Mutational analysis of an antibody Fv modelled against a HEPN domain protein

The target was a SAV-6107-like HEPN domain-containing protein from Actinomycetota.

Target sequence: MTTGNAIETKVVVDAHRLLDQAIRIADDGDLVADRAERYRLYYLAALRTAGAALAVLESRRRAPRGQRNAWVRLGAQGSTAPESGVERFADFFAAHSVVRQRIETGLVHDVEQAAVARLRVGLTDFIATTESILADYEQGKASSESRTA

Starting Fv, with the heavy chain (HC) and light chain (LC) each numbered sequentially: VH: DVQLQESGPSLVKPSQTLSLTCSVTGDSLTDILRSWIRKFPGNRLEYMGFVFDEVLKFYNPSLKSRISITRDTSKNQYYLDLNSVTTEDTATYYCANRPVSYWGQGTLVTVSA VL: DIVLTQSPATLSVTPGNSVSLSCRASQSVSIALHWYQQKSHESPRLLIKYASTLESGIPSRFSGSGSGTDFTLSINSVETEDFGMYFCQQRDQFPYTFGGGTKLEIK

In silico complex, binder last:
């Protein structure tokens, strides 16, 4: 098995697939006029981006058993590996998930354009950060001299 | 290093609006959750709400739309307004960064006739 | 709202001994459970995030464990500076909620 800093081909393939999906979903969202649907698509793209980041990060540090909330998982990884820069995205998208939940339950039928725009900007930044994480992983880089718990 | 400092009146009459300011140094207000938390007599803590910018605002339903959190990035400040206060709103009020990573020192506000 | 129940309400300990503080959630919060310390006349400070991750600058005698509904904060070899209030907080579901606190005091 791998020795912490080793590259796993499956991790790279899975992360690239998820990032490609995220980018495609974000591009599709840019073409949608309905603000609630744009918001849903951007949030879905963020979840795919989180999946890509977690594929790399959790290959070195296992996820807690039974944890399904991507933002909690991402926050935990960012807390133990702050150089990854993902903790702030966990906070950001967890806040947006509250709006998403209200849309799903029918409590909110429309979303302010500013909220959609803010989510899209955050998504762009998160994709860029995740691309950096994957690029560093592909070059055999790891957390500095830190060890995972 | 991030510092947060609450300021505002220490005494407010019932039915008035409680207005507090949080001044932030050592941190940017962009892309960071800004929160208000209060601690009642008896050590009970209540998360009042948070805001990103003026765009994402979420308030504890317990406050029944009496609460407003706003900010002024040019002054590196954000604000709490709590309308129609009663003596049950007597508490120490804290501002906090992110959900609750960094806390201000707190300011005691007494609601009394 | 998710209710967090902390026990015991007060814990008396002699410095040098070890203690454990309990926090129980009314429903699963997975690992979205955080611990704070508040000493007399001070503001709270974050000790543990995500159930078990030590915040930067916090002494290693503090540790956290648990997931789901049952969580523990442990202090190995309590020091005199550790006395005060301890609160748990969940951030799994808004509104975020706090436990009622445990007072750690000198025996």
């Amino acid at each position: 098995m791998t020795t912490g800093n080793a590259i796993e081909t499956k991790v790279v393939v899975d992360a690239h697939r998820l990032l490609d999906q995220a980018i495609r979903i974000a591009d599709d969202g840019d073409l949608v006029a309905d603000r609630a649907e744009r918001y849903r698509l951007y949030y879905l793209a963020a979840l795919r981006t989180a999946g890509a980041a977690l594929a790399v990060l959790e290959s070195r540090r296992r996820a807690p058993r039974g944890q399904r909330n991507a933002w909690v998982r991402l926050g935990a990884q960012g807390s133990t590996a702050p150089e990854s820069g993902v903790e702030r995205f966990a906070d950001f998208f967890a806040a947006h998930s509250v709006v998403r939940q209200r849309i799903e339950t029918g409590l909110v039928h429309d979303v302010e354009q500013a909220a959609v725009a803010r989510l899209r900007v955050g998504l762009t930044d998160f994709i860029a950060t995740t691309e950096s994480i994957l690029a560093d992983y592909e070059q055999g880089k790891a957390s500095s001299e830190s060890r995972t718990a | 290093d991030v510092q947060l400092q609450e300021s505002g009146p220490s005494l407010v009459k019932p039915s008035q609006t409680l207005s507090l300011t949080c001044s932030v140094t050592g941190d940017s207000l962009t892309d960071i959750l800004r929160s208000w938390i209060r601690k009642f007599p008896g050590n009970r803590l209540e998360y009042m709400g948070f805001v990103f910018d003026e765009v994402l605002k979420f308030y504890n339903p317990s406050l029944k739309s009496r609460i407003s959190i706003t900010r002024d990035t040019s002054k590196n400040q954000y604000y709490l307004d709590l309308n129609s206060v009663t003596t049950e709103d007597t508490a120490t009020y804290y501002c906090a960064n992110r959900p609750v990573s960094y806390w201000g020192q707190g300011t005691l506000v007494t609601v009394s006739a | 709202d998710i209710v967090l129940t902390q026990s015991p309400a007060t814990l008396s300990v002699t410095p040098g001994n070890s203690v454990s503080l309990s926090c129980r959630a009314s429903q699963s919060v997975s690992i979205a459970l955080h611990w704070y310390q508040q000493k007399s006349h001070e503001s709270p400070r974050l000790l543990i995030k995500y159930a078990s991750t030590l915040e930067s600058g916090i002494p290693s005698r503090f540790s956290g464990s648990g997931s789901g509904t049952d969580f523990t904060l442990s202090i190995n070899s309590v020091e005199t500076e550790d006395f005060g209030m301890y609160f748990c907080q969940q951030r799994d579901q808004f509104p975020y909620t706090f436990g009622g606190g445990t007072k750690l005091e000198i025996k």

The structures and binding effects described here, however plausible, were computed rather than measured.

The first mutant combined LC I31S and LC Y50F. In the starting design, the initial reference, LC Ile31 lay against target Pro64 and Val72, and LC Tyr50 covered target Val72, Gly75, Ala76 and Ser79. For this mutant, predicted affinity fell sharply. No reliable binding arrangement emerged. The loss of either a hydrophobic side chain or the tyrosine hydroxyl could have been responsible.

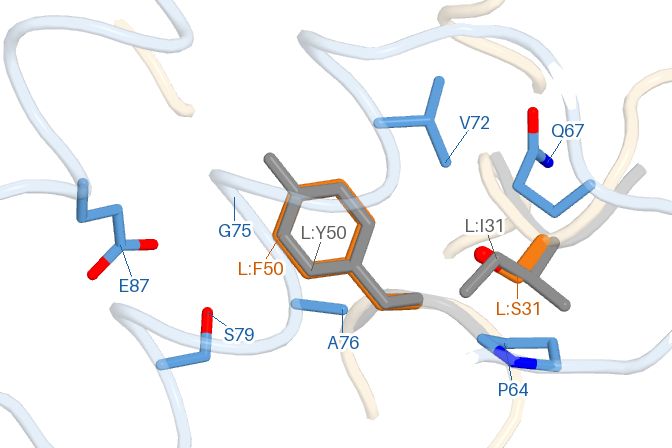
LC I31S and LC Y50F near target Pro64, Val72, Ala76 and Ser79, with old side chains gray, new ones orange and target residues blue. The close-ups each come from a single predicted structure, whose polar contacts are dashed; the text counts only contacts that most of the models share.

The second mutant carried HC F52Y and HC P99T. HC Phe52 had rested on target Phe92 and Ala95, and HC Pro99 on target Asp91. The mutant probably bound much worse, according to the prediction. Its position on the target was uncertain. A hydroxyl may have suited the nonpolar patch poorly, or CDR-H3 may have needed the rigidity of proline.

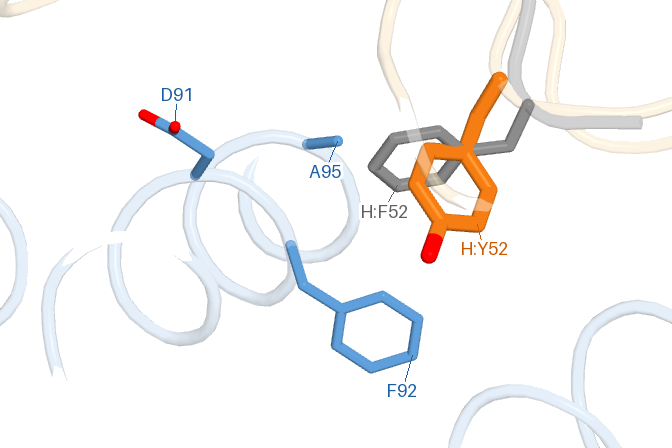
HC F52Y beside target Asp91, Phe92 and Ala95.

LC A32H and LC D92E were considered next. LC Ala32 had contacted target Val72, while LC Asp92 only grazed target Asn69 and Val72. Relative to the reference, computed affinity was greatly lowered. The complex could not be modelled with confidence. Both mutations lengthened side chains near target Val72, so crowding was a possible cause.

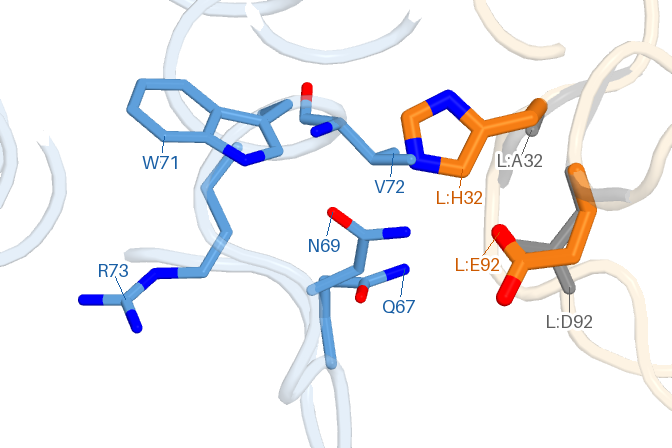
LC A32H and LC D92E near target Gln67, Asn69 and Val72.

LC S30R and LC A32P altered CDR-L1, where LC Ser30 had formed a hydrogen bond with target Gln67 and LC Ala32 met target Val72. With this pair, predicted binding became much worse. No dependable contacts could be assigned. Arginine may have disrupted the short polar contact, and proline may have distorted the loop.

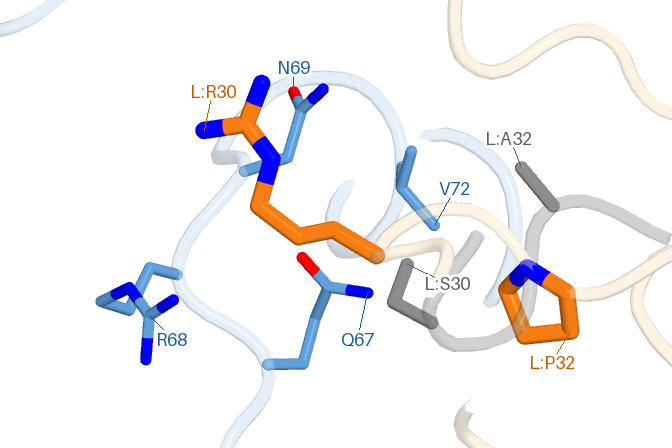
LC S30R and LC A32P near target Gln67, Arg68, Asn69 and Val72.

HC L33M was then paired with LC Y50F. HC Leu33 had made only marginal contact with target Ala95, whereas LC Tyr50 lay along the target helix from Val72 to Ser79. Applied to the reference, the pair was predicted to disfavor binding. The placement was again unreliable. Both mutants containing LC Y50F had now lost ground, which hinted at a role for the hydroxyl, although neither tested it alone.

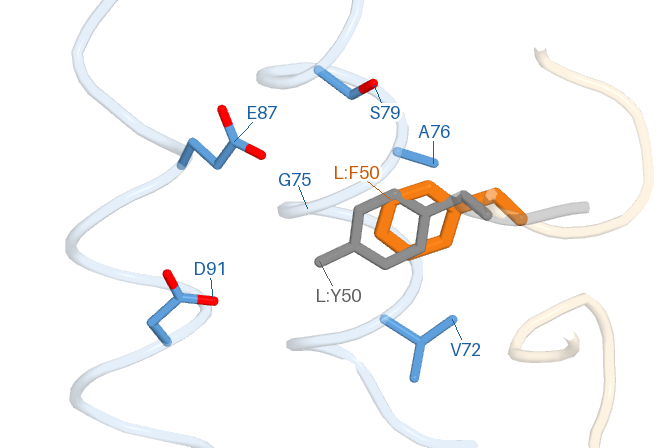
LC Y50F near target Val72, Gly75, Ala76, Ser79 and Glu87.

HC F52A and HC L56I changed two CDR-H2 residues, the first in contact with target Phe92 and Ala95 and the second with target His96. For this mutant, modelled affinity dropped far below that of the reference. No convincing complex was obtained. Removing an aromatic ring was the more drastic change and plausibly left target Phe92 without its packing partner.

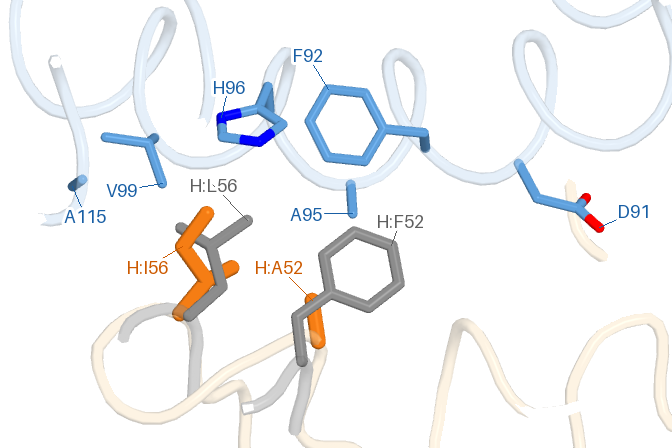
HC F52A and HC L56I near target Phe92, Ala95, His96 and Val99.

The next mutant joined HC L33H to HC P99L. HC Leu33 had sat at the edge of target Ala95, and HC Pro99 against target Asp91. The prediction was that it probably bound far worse. Its orientation remained unresolved. Histidine may have been too polar for this spot, or the loss of proline may have loosened CDR-H3.

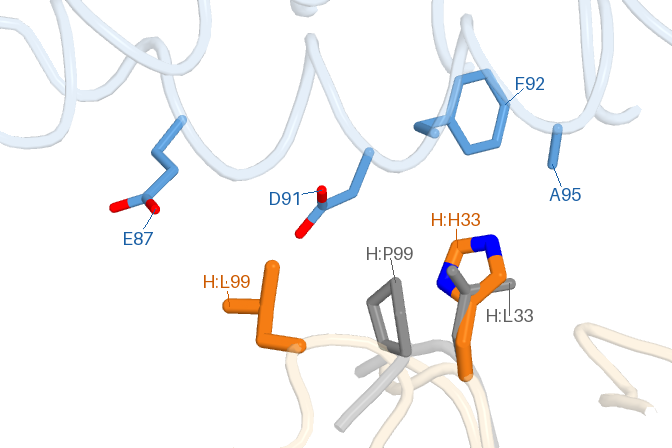
HC L33H and HC P99L near target Asp91, Phe92 and Ala95.

LC I31V and LC D92F were examined together. LC Ile31 had touched target Pro64 and Val72, and LC Asp92 lay just within reach of target Asn69 and Val72. Against the reference, expected affinity was lowered substantially. The model offered no trustworthy interface. Placing a large nonpolar ring beside target Asn69 seemed a greater disturbance than trimming one carbon from isoleucine.

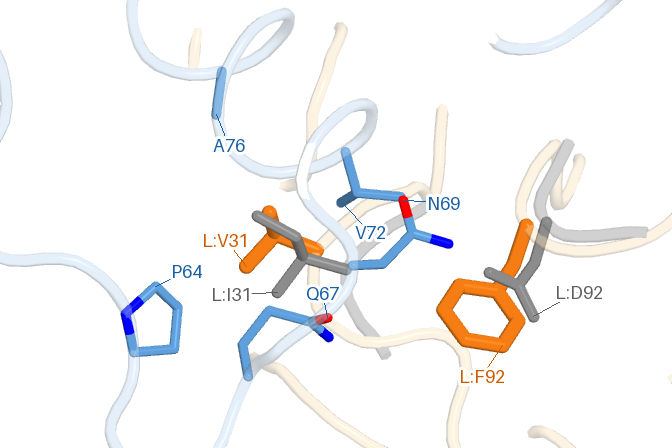
LC I31V and LC D92F near target Pro64, Gln67, Asn69 and Val72.

LC A32I was tested alone, at the alanine whose methyl group met target Val72. Here, computed binding got much worse. The Fv could not be placed with any certainty. As histidine and proline at this position had also accompanied large losses, the likeliest reading was that little more than a methyl group fitted.

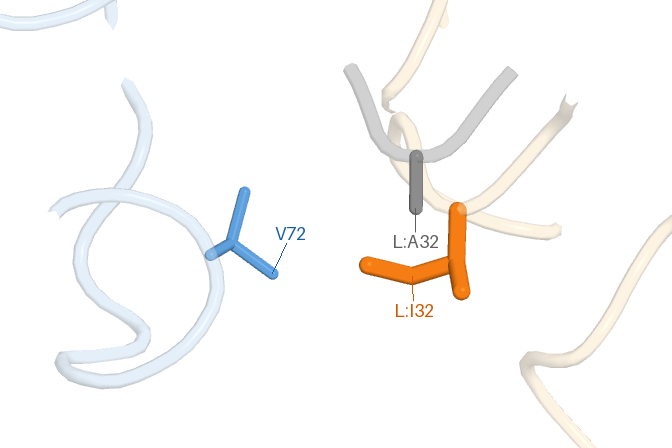
LC A32I facing target Val72.

HC L56I was next combined with HC F58Y. HC Leu56 had contacted target His96, and HC Phe58 had spanned target Val98, Val99 and Arg102. Introduced into the reference, these mutations favored binding in the prediction, and the mutant became the new reference. HC Ile56 reached target Ala95, His96 and Val99, while HC Tyr58 only brushed target Arg102. The HC Lys57 backbone gained a hydrogen bond to target Arg102, HC Leu33 settled against target Ala95, and HC Val55 exchanged target Ala114 for Glu112. The branched isoleucine may have seated the loop better on the helix, though the two mutations could not be credited separately. The result also pointed to HC F52A as the cause of the earlier loss with HC L56I.

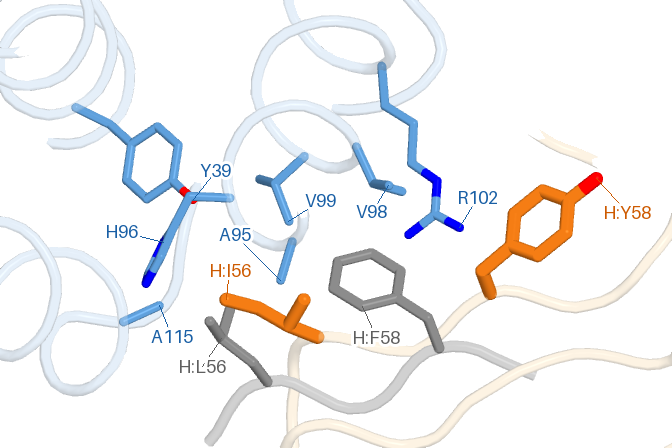
HC L56I and HC F58Y near target Ala95, His96, Val98, Val99 and Arg102.

HC F52I and LC Y50N replaced the rings that had covered target Phe92 and Ala95 on one side and target Val72, Gly75, Ala76 and Ser79 on the other. For this mutant, predicted affinity fell steeply relative to the new reference. No well-defined complex was found. Neither replacement offered a broad, flat face, which may have been needed to cover such small target residues.

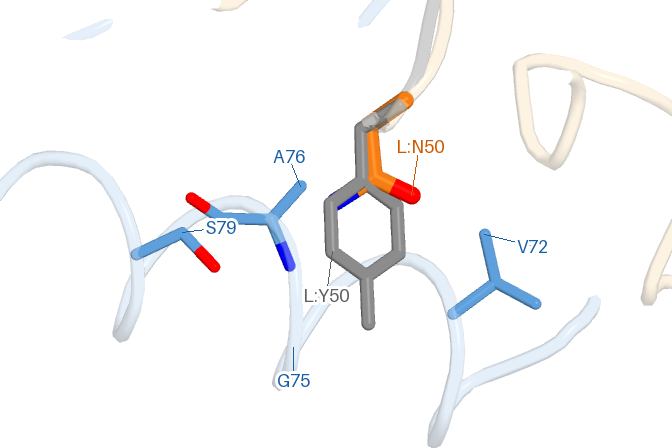
LC Y50N beside target Val72, Gly75, Ala76 and Ser79.

LC I31V was then made by itself. In the current reference, LC Ile31 rested on target Pro64. The mutant probably bound better, by prediction, and was carried forward as the reference. LC Val31 kept the same contact, so the contacts did not explain the gain. Its success alone suggested that LC D92F had caused the earlier loss, although the heavy chain had since changed.

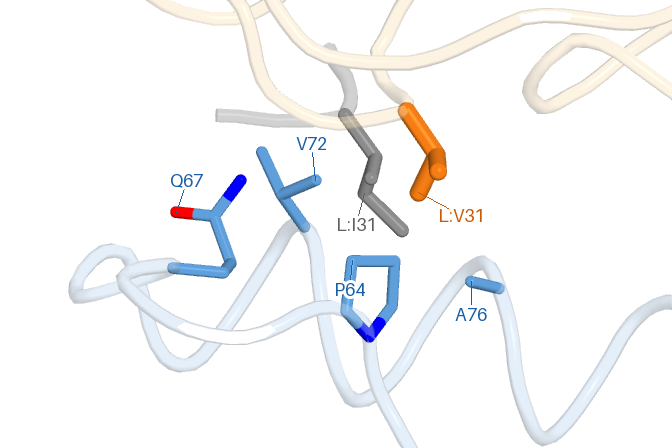
LC I31V near target Pro64, Gln67 and Val72.

LC T53L and LC R91L were considered as a pair. LC Thr53 had lain against target Ser79 and Thr80, and LC Arg91 had scarcely reached target Val72. Compared with the reference, modelled affinity was markedly lowered. The binding mode was indeterminate. Leucine could not hydrogen bond with the target's hydroxyl groups, and removing the arginine may separately have disturbed the neighboring loops.

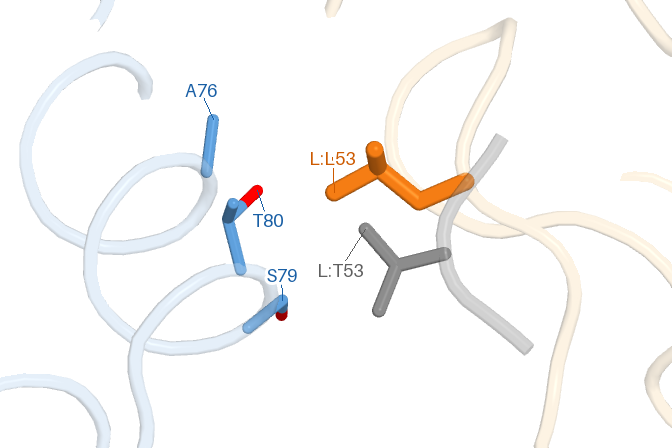
LC T53L near target Ala76, Ser79 and Thr80.

HC R98K and HC P99N altered adjacent CDR-H3 residues, both of which made only light contact with target Asp91 in the reference. In this case, predicted binding got worse. HC Lys98 packed against target Asp91 and formed a salt bridge with it, while HC Asn99 remained peripheral. An added ion pair therefore did not ensure improvement. All three mutants lacking HC Pro99 had lost ground, consistent with a role in shaping the loop, though each carried a second mutation.

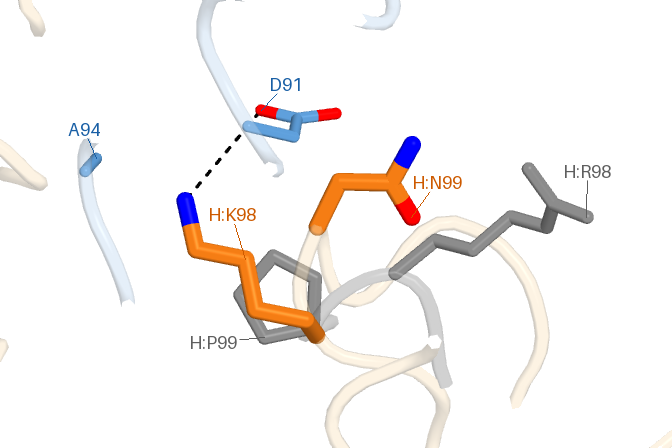
HC R98K and HC P99N near target Asp91 and Ala94.

LC Y50R and LC T53Q both lay in CDR-L2. LC Tyr50 had covered the target helix between Val72 and Ser79, and LC Thr53 had adjoined target Ser79 and Thr80. Applied to the reference, the pair strongly disfavored binding in the model. No credible arrangement resulted. Long, flexible polar side chains were presumably poor substitutes for a ring and a compact threonine on this shallow surface.

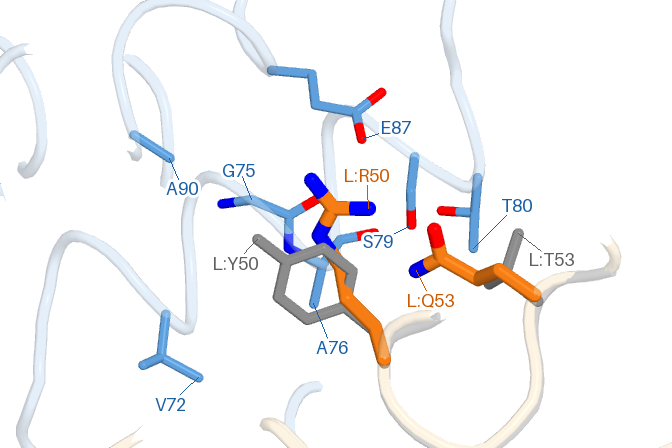
LC Y50R and LC T53Q near target Val72, Ala76, Ser79, Thr80 and Glu87.

HC L33W was combined with HC K57I. In the reference, HC Leu33 contacted target Asp91, and HC Lys57 skimmed target Val98 and Arg102. For this mutant, predicted affinity rose greatly, and both mutations were retained. HC Trp33 covered target Asp91 and Ala95, and the HC Ile57 backbone formed a hydrogen bond with target Arg102. HC Val55 moved from target Glu112 to Arg118, and LC Phe94 gained contact with target Ala94. The indole may have filled space that leucine, methionine and histidine could not, while removing the lysine may have eased repulsion from target Arg102. Their individual contributions remained unknown.

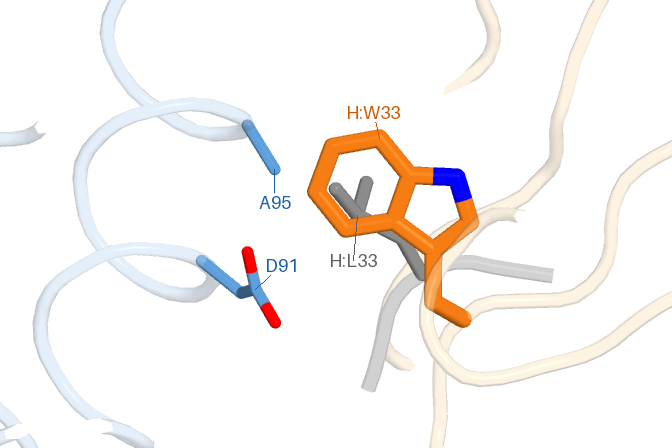
HC L33W beside target Asp91 and Ala95.

This mutant was the best design overall, with a confidently modelled interface and predicted binding far better than at the start. It carried HC L33W, L56I, K57I and F58Y, together with LC I31V.

Final sequence: VH: DVQLQESGPSLVKPSQTLSLTCSVTGDSLTDIWRSWIRKFPGNRLEYMGFVFDEVIIYYNPSLKSRISITRDTSKNQYYLDLNSVTTEDTATYYCANRPVSYWGQGTLVTVSA VL: DIVLTQSPATLSVTPGNSVSLSCRASQSVSVALHWYQQKSHESPRLLIKYASTLESGIPSRFSGSGSGTDFTLSINSVETEDFGMYFCQQRDQFPYTFGGGTKLEIK

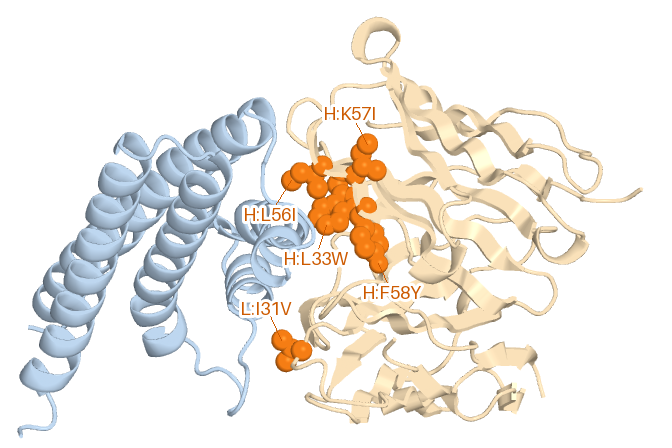
The final complex, with the target pale blue, the Fv pale orange and side chains that differ from the start shown as orange spheres.

Taken together, the predictions favored aromatic and branched hydrophobic side chains along the target helix from Asp91 to Val99. HC Trp33, HC Phe50 and HC Phe52 converged on target Ala95, HC Ile56 covered target His96 and Val99, and HC Tyr58 and LC Phe94 met target Val98. Polar contacts bordered this patch. The HC Ile57 backbone bonded to target Arg102, and the acidic HC Asp53 and HC Glu54, which were never varied, paired with target Arg118.

On the light chain, the predictions favored compact residues, with LC Val31 at target Pro64 and LC Ala32 at target Val72, and the flat ring of LC Tyr50 over target Gly75, Ala76 and Ser79. Polar partners completed the interface, as LC Thr53 hydrogen bonded to target Ser79, LC Asp92 to target Asn69, and LC Lys49 formed a salt bridge with target Glu87. The clearest change to avoid was added bulk at LC position 32. On the weaker evidence of paired mutations, the predictions also argued against replacing HC Phe52, HC Pro99 or LC Tyr50, and against enlarging LC Thr53 or LC Asp92.